The site on this peptidase inhibitor I78 family protein from Xanthomonadaceae poses a mixed chemical problem. Exposed aromatic and aliphatic side chains lie among charged groups and loops with open backbone, so an antibody Fv has to cover the nonpolar surface while finding partners for the polar atoms it takes out of water. All structures and binding effects here are model predictions, and experiments might show something different.

The target sequence is: MLSGCISSVGPRVSGSGRCSDESLHWAVGQPANEENMRRISRESGAGLVNPIGPDRSVQKDHRDDRLRVFIDANNVIQAARCE

The starting Fv is: VH: EVQLQQSGPELVKPGASVKMSCKASGYTSNDNEMHWVKQKPGQGLEWIGYIDPDTDRIKYNEKFKGKATLTSDKSSSTAYMELSSLTSEDSAVYYCARGFAFDYWGQGTLVTVSA VL: DIVMTQSPATLSVTPGDRVSLSCRASQSVGKALHWYRQKSHESPRLLIKYATISASGIPSRFSGSGSGSDFTLSINSVEPEDVGVYYCQNTYKETATFGSGTKLEIK

The predicted pose of the binder on its target:
Amino acid sequence: MLSGCISSVGPRVSGSGRCSDESLHWAVGQPANEENMRRISRESGAGLVNPIGPDRSVQKDHRDDRLRVFIDANNVIQAARCE
Amino acid sequence: EVQLQQSGPELVKPGASVKMSCKASGYTSNDNEMHWVKQKPGQGLEWIGYIDPDTDRIKYNEKFKGKATLTSDKSSSTAYMELSSLTSEDSAVYYCARGFAFDYWGQGTLVTVSA
Amino acid sequence: DIVMTQSPATLSVTPGDRVSLSCRASQSVGKALHWYRQKSHESPRLLIKYATISASGIPSRFSGSGSGSDFTLSINSVEPEDVGVYYCQNTYKETATFGSGTKLEIK
Repeated sequence: MLSGCISSVGPRVSGSGRCSDESLHWAVGQPANEENMRRISRESGAGLVNPIGPDRSVQKDHRDDRLRVFIDANNVIQAARCE
Repeated sequence: EVQLQQSGPELVKPGASVKMSCKASGYTSNDNEMHWVKQKPGQGLEWIGYIDPDTDRIKYNEKFKGKATLTSDKSSSTAYMELSSLTSEDSAVYYCARGFAFDYWGQGTLVTVSA
Repeated sequence: DIVMTQSPATLSVTPGDRVSLSCRASQSVGKALHWYRQKSHESPRLLIKYATISASGIPSRFSGSGSGSDFTLSINSVEPEDVGVYYCQNTYKETATFGSGTKLEIK
């Protein structure tokens, strides 16, 4: 586990691993299952994917390489954001 | 459960500005973004924009850029909307709504712009 | 911009009727489609989110179906308290657009 991220590890990218969320709109309303999370990670190009559950808040920080995936209590993807 | 309490009605003159508030109480979660919605009397709903108090992410409906300004104060769990350069077209009820699917709604703030 | 078209504009029914309300998006919104009811002089209330998922505390007579661009809200046995205006809304691409609403009336 060389990346330090275990959940929904994204594809390795050369260079920055810069996150893009412009192609992820399809994910909203879909189940946060392994297939969808892997696809989101791959399509984002992110070096870090951080799933955010219903009982967690996020910190006011920013990373160009991070995708936050917001998931509700029904295991439904609510948003996927590079932030 | 989440409750949203909005500030009271405003009677304002054309050309002025008004700032209204929306205070959240109760349980909070990862879907803390606060949306604002306009409803003119007898008409439908029109989305203004949102602010996420956790990240300060903001998005506006293009129609309301320059008209509405969204801010928040996380320490008081309060979101604010300021409307500038008011005209009679701005007379409406303004709702705040919380969550990605607008899960919870405030009671509305009536703004009346007197001619 | 995504245009949300609701039909019919007004629906007059008898309590106990099964009704369906239509919402059509001008382009696909996936499952980022939600339904609200607004009773007279009240705030909207979320009924169905992500096309098919009931919001907390919503009676089982309400159900949603569809994905992409064609959506339906069904009420399998209308009650007098269901009078109001029903709005669909998409949240696709982090924006939101409401339909014009369907007014539900009791005969």

Binder residues carry H: for the heavy chain or L: for the light chain, and target residues have no prefix. Numbering is sequential along each chain. Each mutant is made from, and compared with, the best design so far, called the working design.

At the start, CDR-H1 lies along the target's Ile52 to Asp55 stretch, CDR-H2 faces Lys60, Arg81 and Glu83, and CDR-H3 rests on the strand residues Phe70, Gln78 and Ala79. The light chain covers His25, Val28, Gly29 and Val76, and also reaches Gln78 and Arg81.

If H:Ser29Asn, H:Tyr50His, H:Arg57Tyr and L:Tyr50Arg are applied together, binding is predicted to go down sharply. Before the edits, H:Ser29 only grazes the target, H:Tyr50 hydrogen-bonds to Arg81, H:Arg57 pairs with Glu83, and L:Tyr50 in CDR-L2 lies across Val28, Gly29, Val76 and Gln78. The mutant cannot be placed reliably, so its contacts are unknown and no single edit can be blamed.

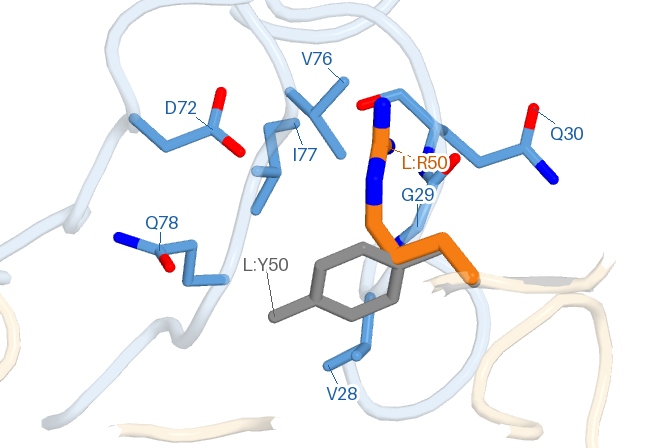
L:Tyr50Arg is laid onto the earlier pose, with the old side chain gray, the new one orange, and target Val28, Gly29, Val76 and Gln78 among the residues in blue. Only one of the repeated predictions is pictured each time, with dashes for its possible hydrogen bonds; the discussion ignores those that don't recur across predictions.

If the binder undergoes H:Ser29Asp, the complex is expected to form about as readily. In CDR-H1, serine just brushes Pro54 and Arg56, whereas aspartate settles against Asp55, Arg56 and Ser57. Next door, however, H:Asn30 loses its backbone hydrogen bond with Pro54 and its contact with Phe70. The loop seems to trade one grip for another, and the edit is not kept.

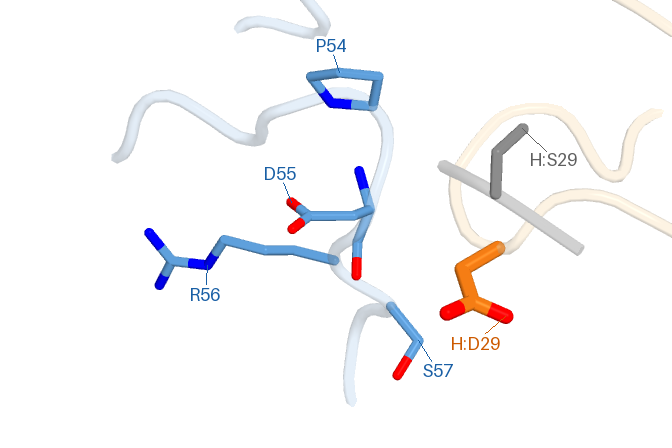
H:Ser29Asp is shown beside Pro54, Asp55, Arg56 and Ser57.

Combining H:Asn30Gly, H:Thr55Ser, H:Phe100Tyr and L:Glu94Gly makes a much looser binder in the prediction. The glycines remove an amide that hydrogen-bonds to the backbone of Ile52, Gly53 and Ile71, and a carboxylate that pairs with Arg81. The ring on Phe70 acquires a hydroxyl, while H:Thr55 has only marginal contacts to lose. With no dependable model of this complex, the lost polar anchors are only plausible suspects.

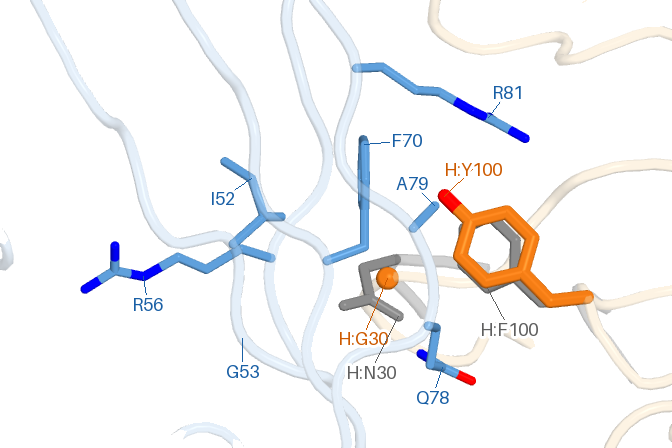
H:Asn30Gly and H:Phe100Tyr are laid onto the earlier pose near Ile52, Gly53, Phe70, Gln78 and Ala79.

In the calculations, H:Phe100Gly alone appears to compromise binding severely. The CDR-H3 phenyl ring sits on Phe70, Gln78 and Ala79, and without it no convincing arrangement emerges. Glycine presumably leaves that surface uncovered, and it may also loosen the loop.

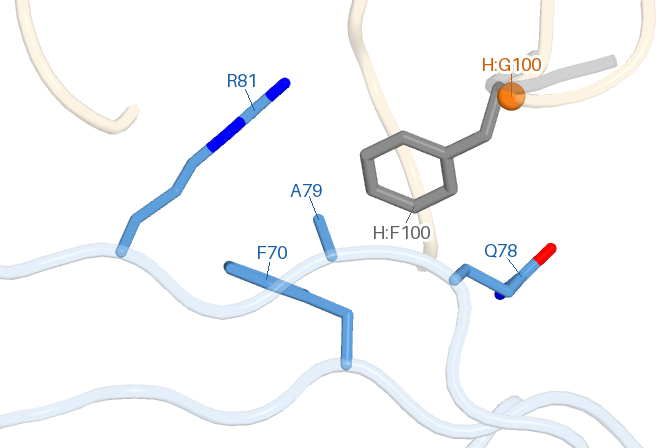
H:Phe100Gly is laid onto the earlier pose opposite Phe70, Gln78, Ala79 and Arg81.

For L:Lys93His, the computed verdict is inconsequential. Either side chain at this CDR-L3 position leans on His25, suggesting that an imidazole serves about as well as lysine's methylenes. Elsewhere, H:Arg57 gains a salt bridge to Asp21 and L:Tyr92 a backbone hydrogen bond to His25, while H:Asn30 loses its bond to Ile71. The starting Fv remains the working design.

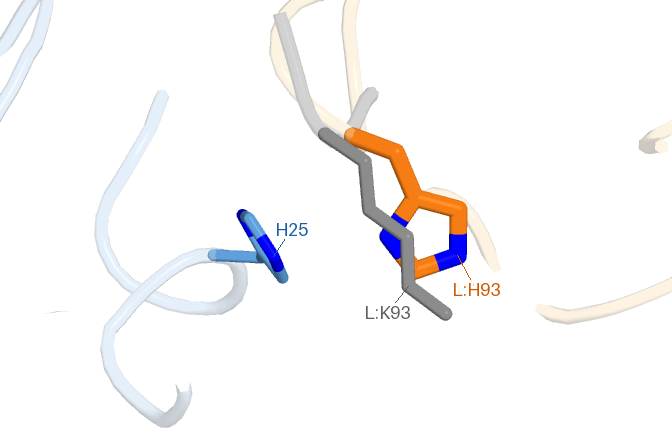
L:Lys93His is shown next to His25.

If H:Arg57Pro is applied, predicted binding drops steeply. The CDR-H2 arginine lies against Arg81 despite their like charges and forms a salt bridge with Glu83. Proline makes no lasting contact, and a new touch of H:Thr55 on Glu83 does not compensate. The arginine's contacts probably outweigh any repulsion, though proline could also distort the loop.

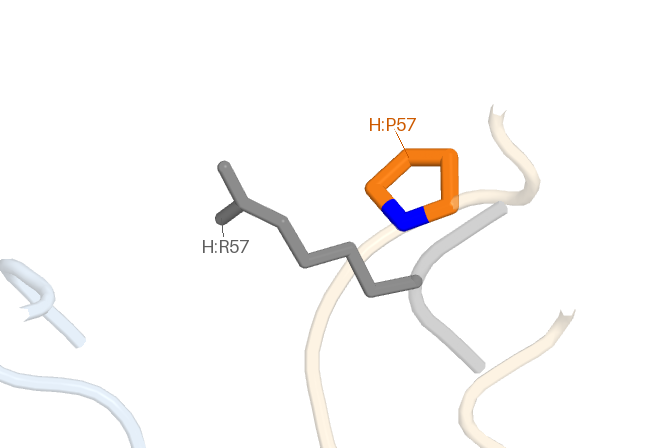
H:Arg57Pro is shown with the old binder laid onto the new pose and no target residue near enough to draw.

With H:Asp56Glu and H:Arg57Tyr, the complex is predicted to form far less readily. The original neighbors make complementary salt bridges, H:Asp56 to Lys60 and H:Arg57 to Glu83. Glutamate keeps its charge but extends it by one carbon, and tyrosine has none to offer Glu83. Either could upset the pairing, but the mutant's placement is too uncertain to tell.

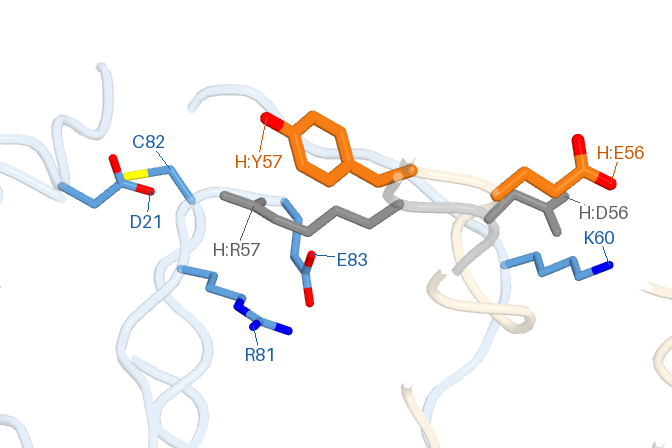
H:Asp56Glu and H:Arg57Tyr are laid onto the earlier pose near Asp21, Lys60, Arg81, Cys82 and Glu83.

H:Tyr50Phe with H:Asp56Gln likely makes a far looser binder than the working design, as modelled. These modest CDR-H2 edits remove the hydroxyl that bonds to Arg81 and the charge that holds Lys60, and neither replacement stays in contact. H:Asn30 also loses interactions with Ile52, Gly53 and Pro54. Similar shape seems insufficient on this polar surface, although the two effects cannot be separated.

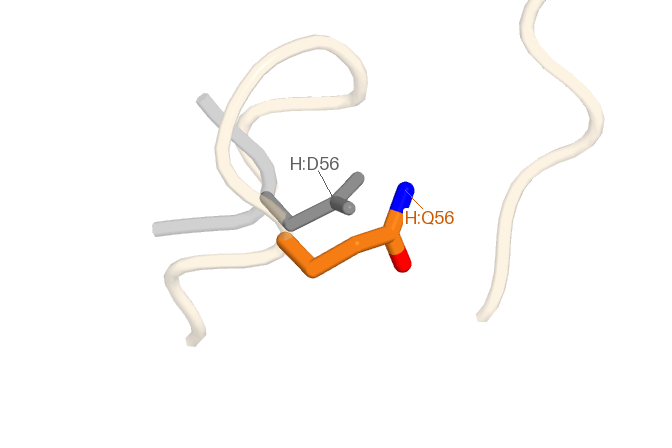
H:Asp56Gln is shown with the old binder laid onto the new pose and no target residue within drawing range.

By the predictions, L:Tyr50Glu appears to compromise binding badly. Tyrosine spreads over Val28, Gly29, Val76 and Gln78, whereas the glutamate mutant finds no trustworthy pose. A carboxylate there would probably have to shed water against a largely nonpolar patch, with Asp72 nearby.

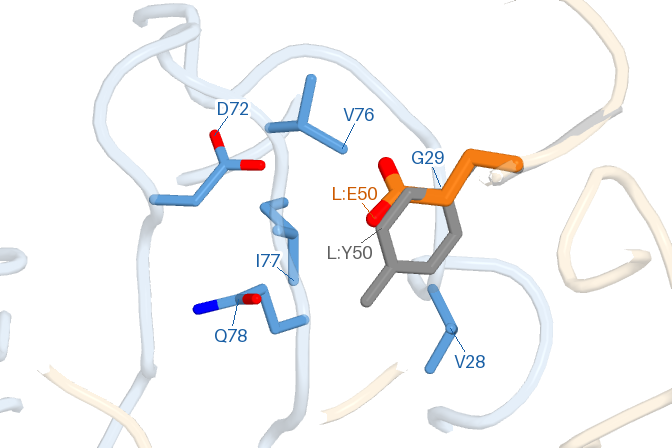
L:Tyr50Glu is laid onto the earlier pose over Val28, Gly29, Asp72, Val76, Ile77 and Gln78.

For L:Gly30Tyr, the computed verdict is beneficial. Glycine at this CDR-L1 position has no consistent contact, but tyrosine reaches Trp26 in the target's helix. The added aromatic packing apparently outweighs a lost contact between L:Ala32 and Val28. This mutant becomes the working design.

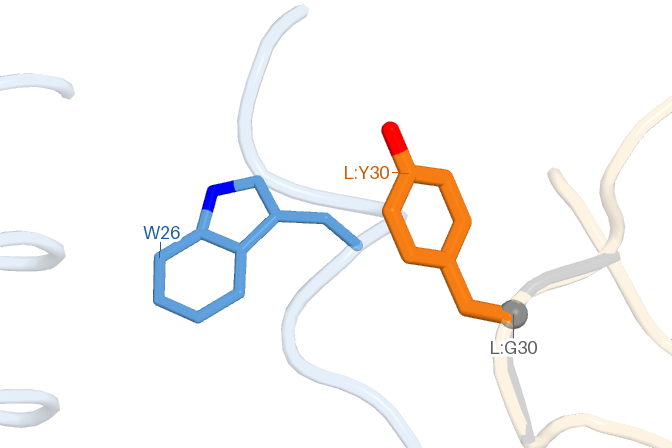
L:Gly30Tyr is shown with Trp26.

If H:Tyr50Gln and L:Ala32Arg are applied to that design, binding is expected to go down a long way. H:Tyr50 only grazes Arg81 in the current model, as does glutamine. The arginine in CDR-L1 adds a hydrogen bond to His25 and firmer contact with Val28, while L:Lys31 comes off Gly29. These contacts do not explain so large a loss, and both edits are dropped.

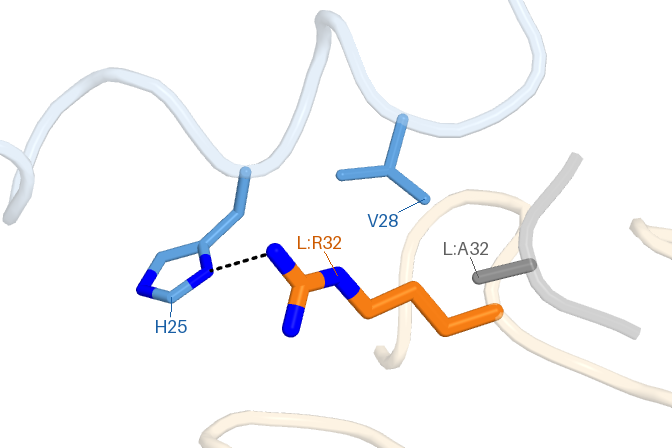
L:Ala32Arg is shown with His25 and Val28.

If the binder undergoes H:Asp31Asn, H:Ala101Thr, L:Glu94Asp and L:Thr95Lys, the complex is predicted to form more readily. Of the new residues, only L:Asp94 in CDR-L3 steadily engages the target, keeping the salt bridge to Arg81 without glutamate's packing against it. The shorter acid may hold its charge more rigidly, or the other edits may adjust the loops, but the contacts leave the cause open. All four pass into the working design.

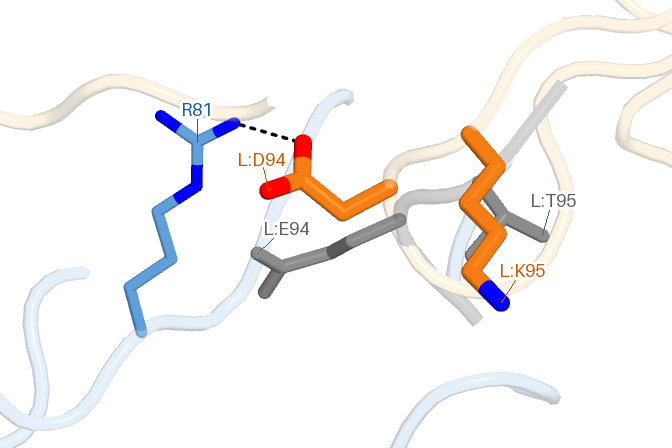
L:Glu94Asp and L:Thr95Lys are shown with Arg81.

L:Tyr50Ser likely makes the binder looser, according to the model. Serine only skims Gly29, Val76 and Gln78 and no longer reaches Val28. Since it brings no charge, the loss suggests that the ring's coverage matters in itself, which also fits the glutamate result.

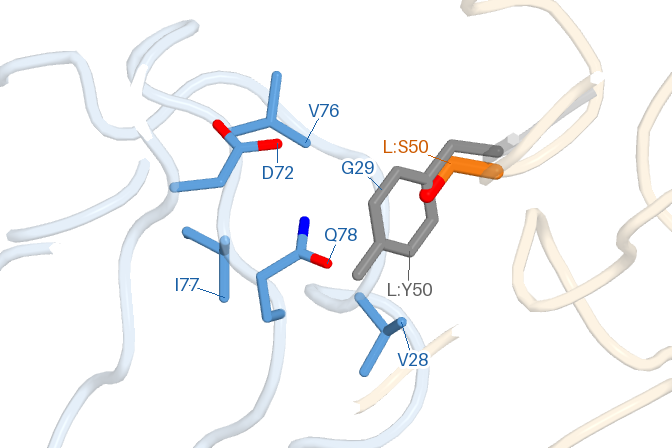
L:Tyr50Ser is shown opposite Val28, Gly29, Asp72, Val76, Ile77 and Gln78.

In the calculations, L:Tyr50Leu with L:Tyr92Arg appears to compromise binding heavily. Leucine retains only the Gly29 contact, while arginine rests on His25 as the CDR-L3 tyrosine does. Also lost are the H:Asn30 bond to Ile71 and a salt bridge that the working design makes between L:Lys49 and Asp72. A branched aliphatic group may be a poor substitute for a flat ring, though the arginine could share the blame.

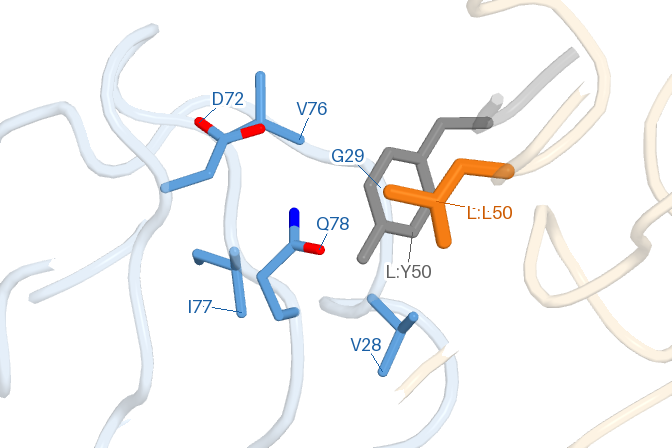
L:Tyr50Leu is shown facing Val28, Gly29, Asp72, Val76, Ile77 and Gln78.

For H:Pro53Ser with L:Lys49His, the computed verdict is detrimental. Histidine, shorter and mostly neutral, gives up the framework lysine's salt bridge to Asp72. Serine loses proline's faint contact with Lys60, and H:Asn30 again lets go of Ile71. The missing ion pair is the simplest explanation, but a more flexible CDR-H2 could contribute. Neither edit is kept.

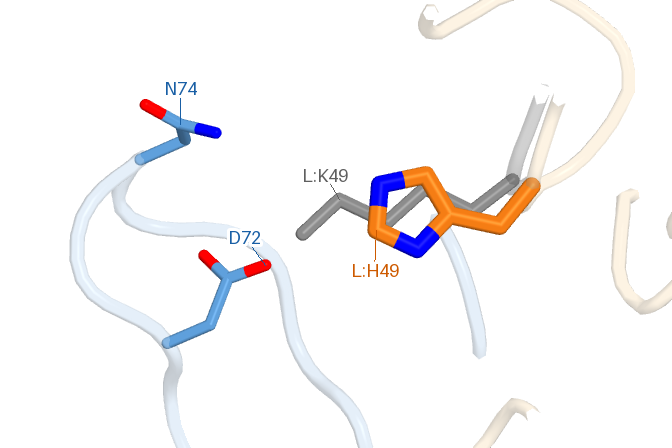
L:Lys49His is shown with Asp72 and Asn74.

If H:Glu33Leu and H:Met34Asn are applied, binding is predicted to go up. In CDR-H1, leucine surrenders glutamate's salt bridge and hardly reaches Arg81, and neither H:Met34 nor its replacement holds the target. However, H:Asp52 now pairs with Arg81, H:Asp54 meets Val58 and L:Ala32 returns to Val28, although H:Asn30 loses its bond to Ile71. The gain may come from this resettling, with one acid taking over from another. Both edits are carried forward.

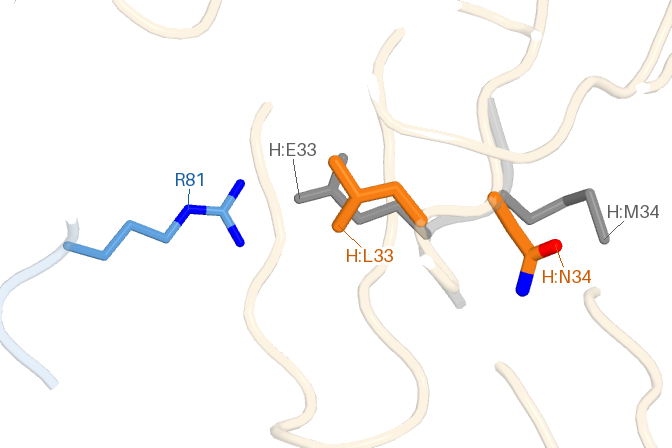
H:Glu33Leu and H:Met34Asn are shown with Arg81.

This mutant is the best design overall, with a confidently modelled interface and far better predicted binding than the start. It carries H:Asp31Asn, H:Glu33Leu, H:Met34Asn, H:Ala101Thr, L:Gly30Tyr, L:Glu94Asp and L:Thr95Lys.

Its sequence is: VH: EVQLQQSGPELVKPGASVKMSCKASGYTSNNNLNHWVKQKPGQGLEWIGYIDPDTDRIKYNEKFKGKATLTSDKSSSTAYMELSSLTSEDSAVYYCARGFTFDYWGQGTLVTVSA VL: DIVMTQSPATLSVTPGDRVSLSCRASQSVYKALHWYRQKSHESPRLLIKYATISASGIPSRFSGSGSGSDFTLSINSVEPEDVGVYYCQNTYKDKATFGSGTKLEIK

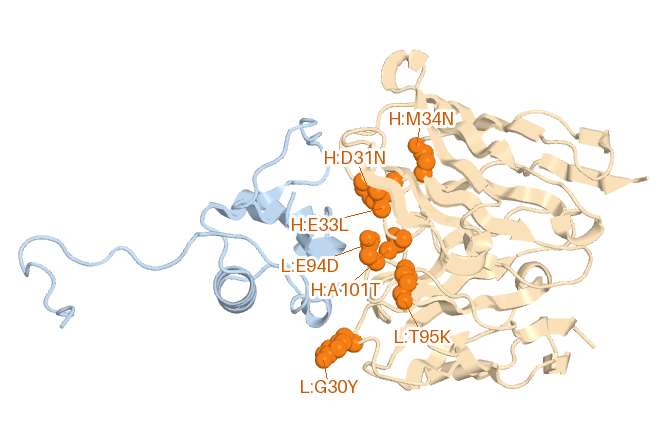
The whole final complex is shown with the target pale blue, the binder pale orange, and side chains that differ from the start as orange spheres.

On the less polar part of this target, the predictions favor broad aromatic side chains: H:Phe100 on Phe70, Gln78 and Ala79, L:Tyr50 across Val28, Gly29, Val76 and Gln78, and L:Tyr30 against Trp26. Single edits support all three. Beside His25, either L:Lys93 or histidine serves.

On the charged part, they favor complementary partners: H:Arg57 for Glu83, H:Asp56 for Lys60, L:Lys49 for Asp72, and H:Asp52, L:Asp94 and the H:Tyr50 hydroxyl around Arg81. Only H:Arg57 is tested alone, so the others are less certain, and Arg81 can evidently change acidic partners. Small polar residues at H:Ser29 and H:Asn30 complete the interface by bonding to the backbone of Gly53, Asp55 and Arg56.

The predictions argue against small or charged replacements for L:Tyr50, glycine for H:Phe100, proline for H:Arg57, and combinations that remove a salt bridge without supplying another. They favor keeping the aromatic contacts and paired charges intact while extending the packing onto Trp26.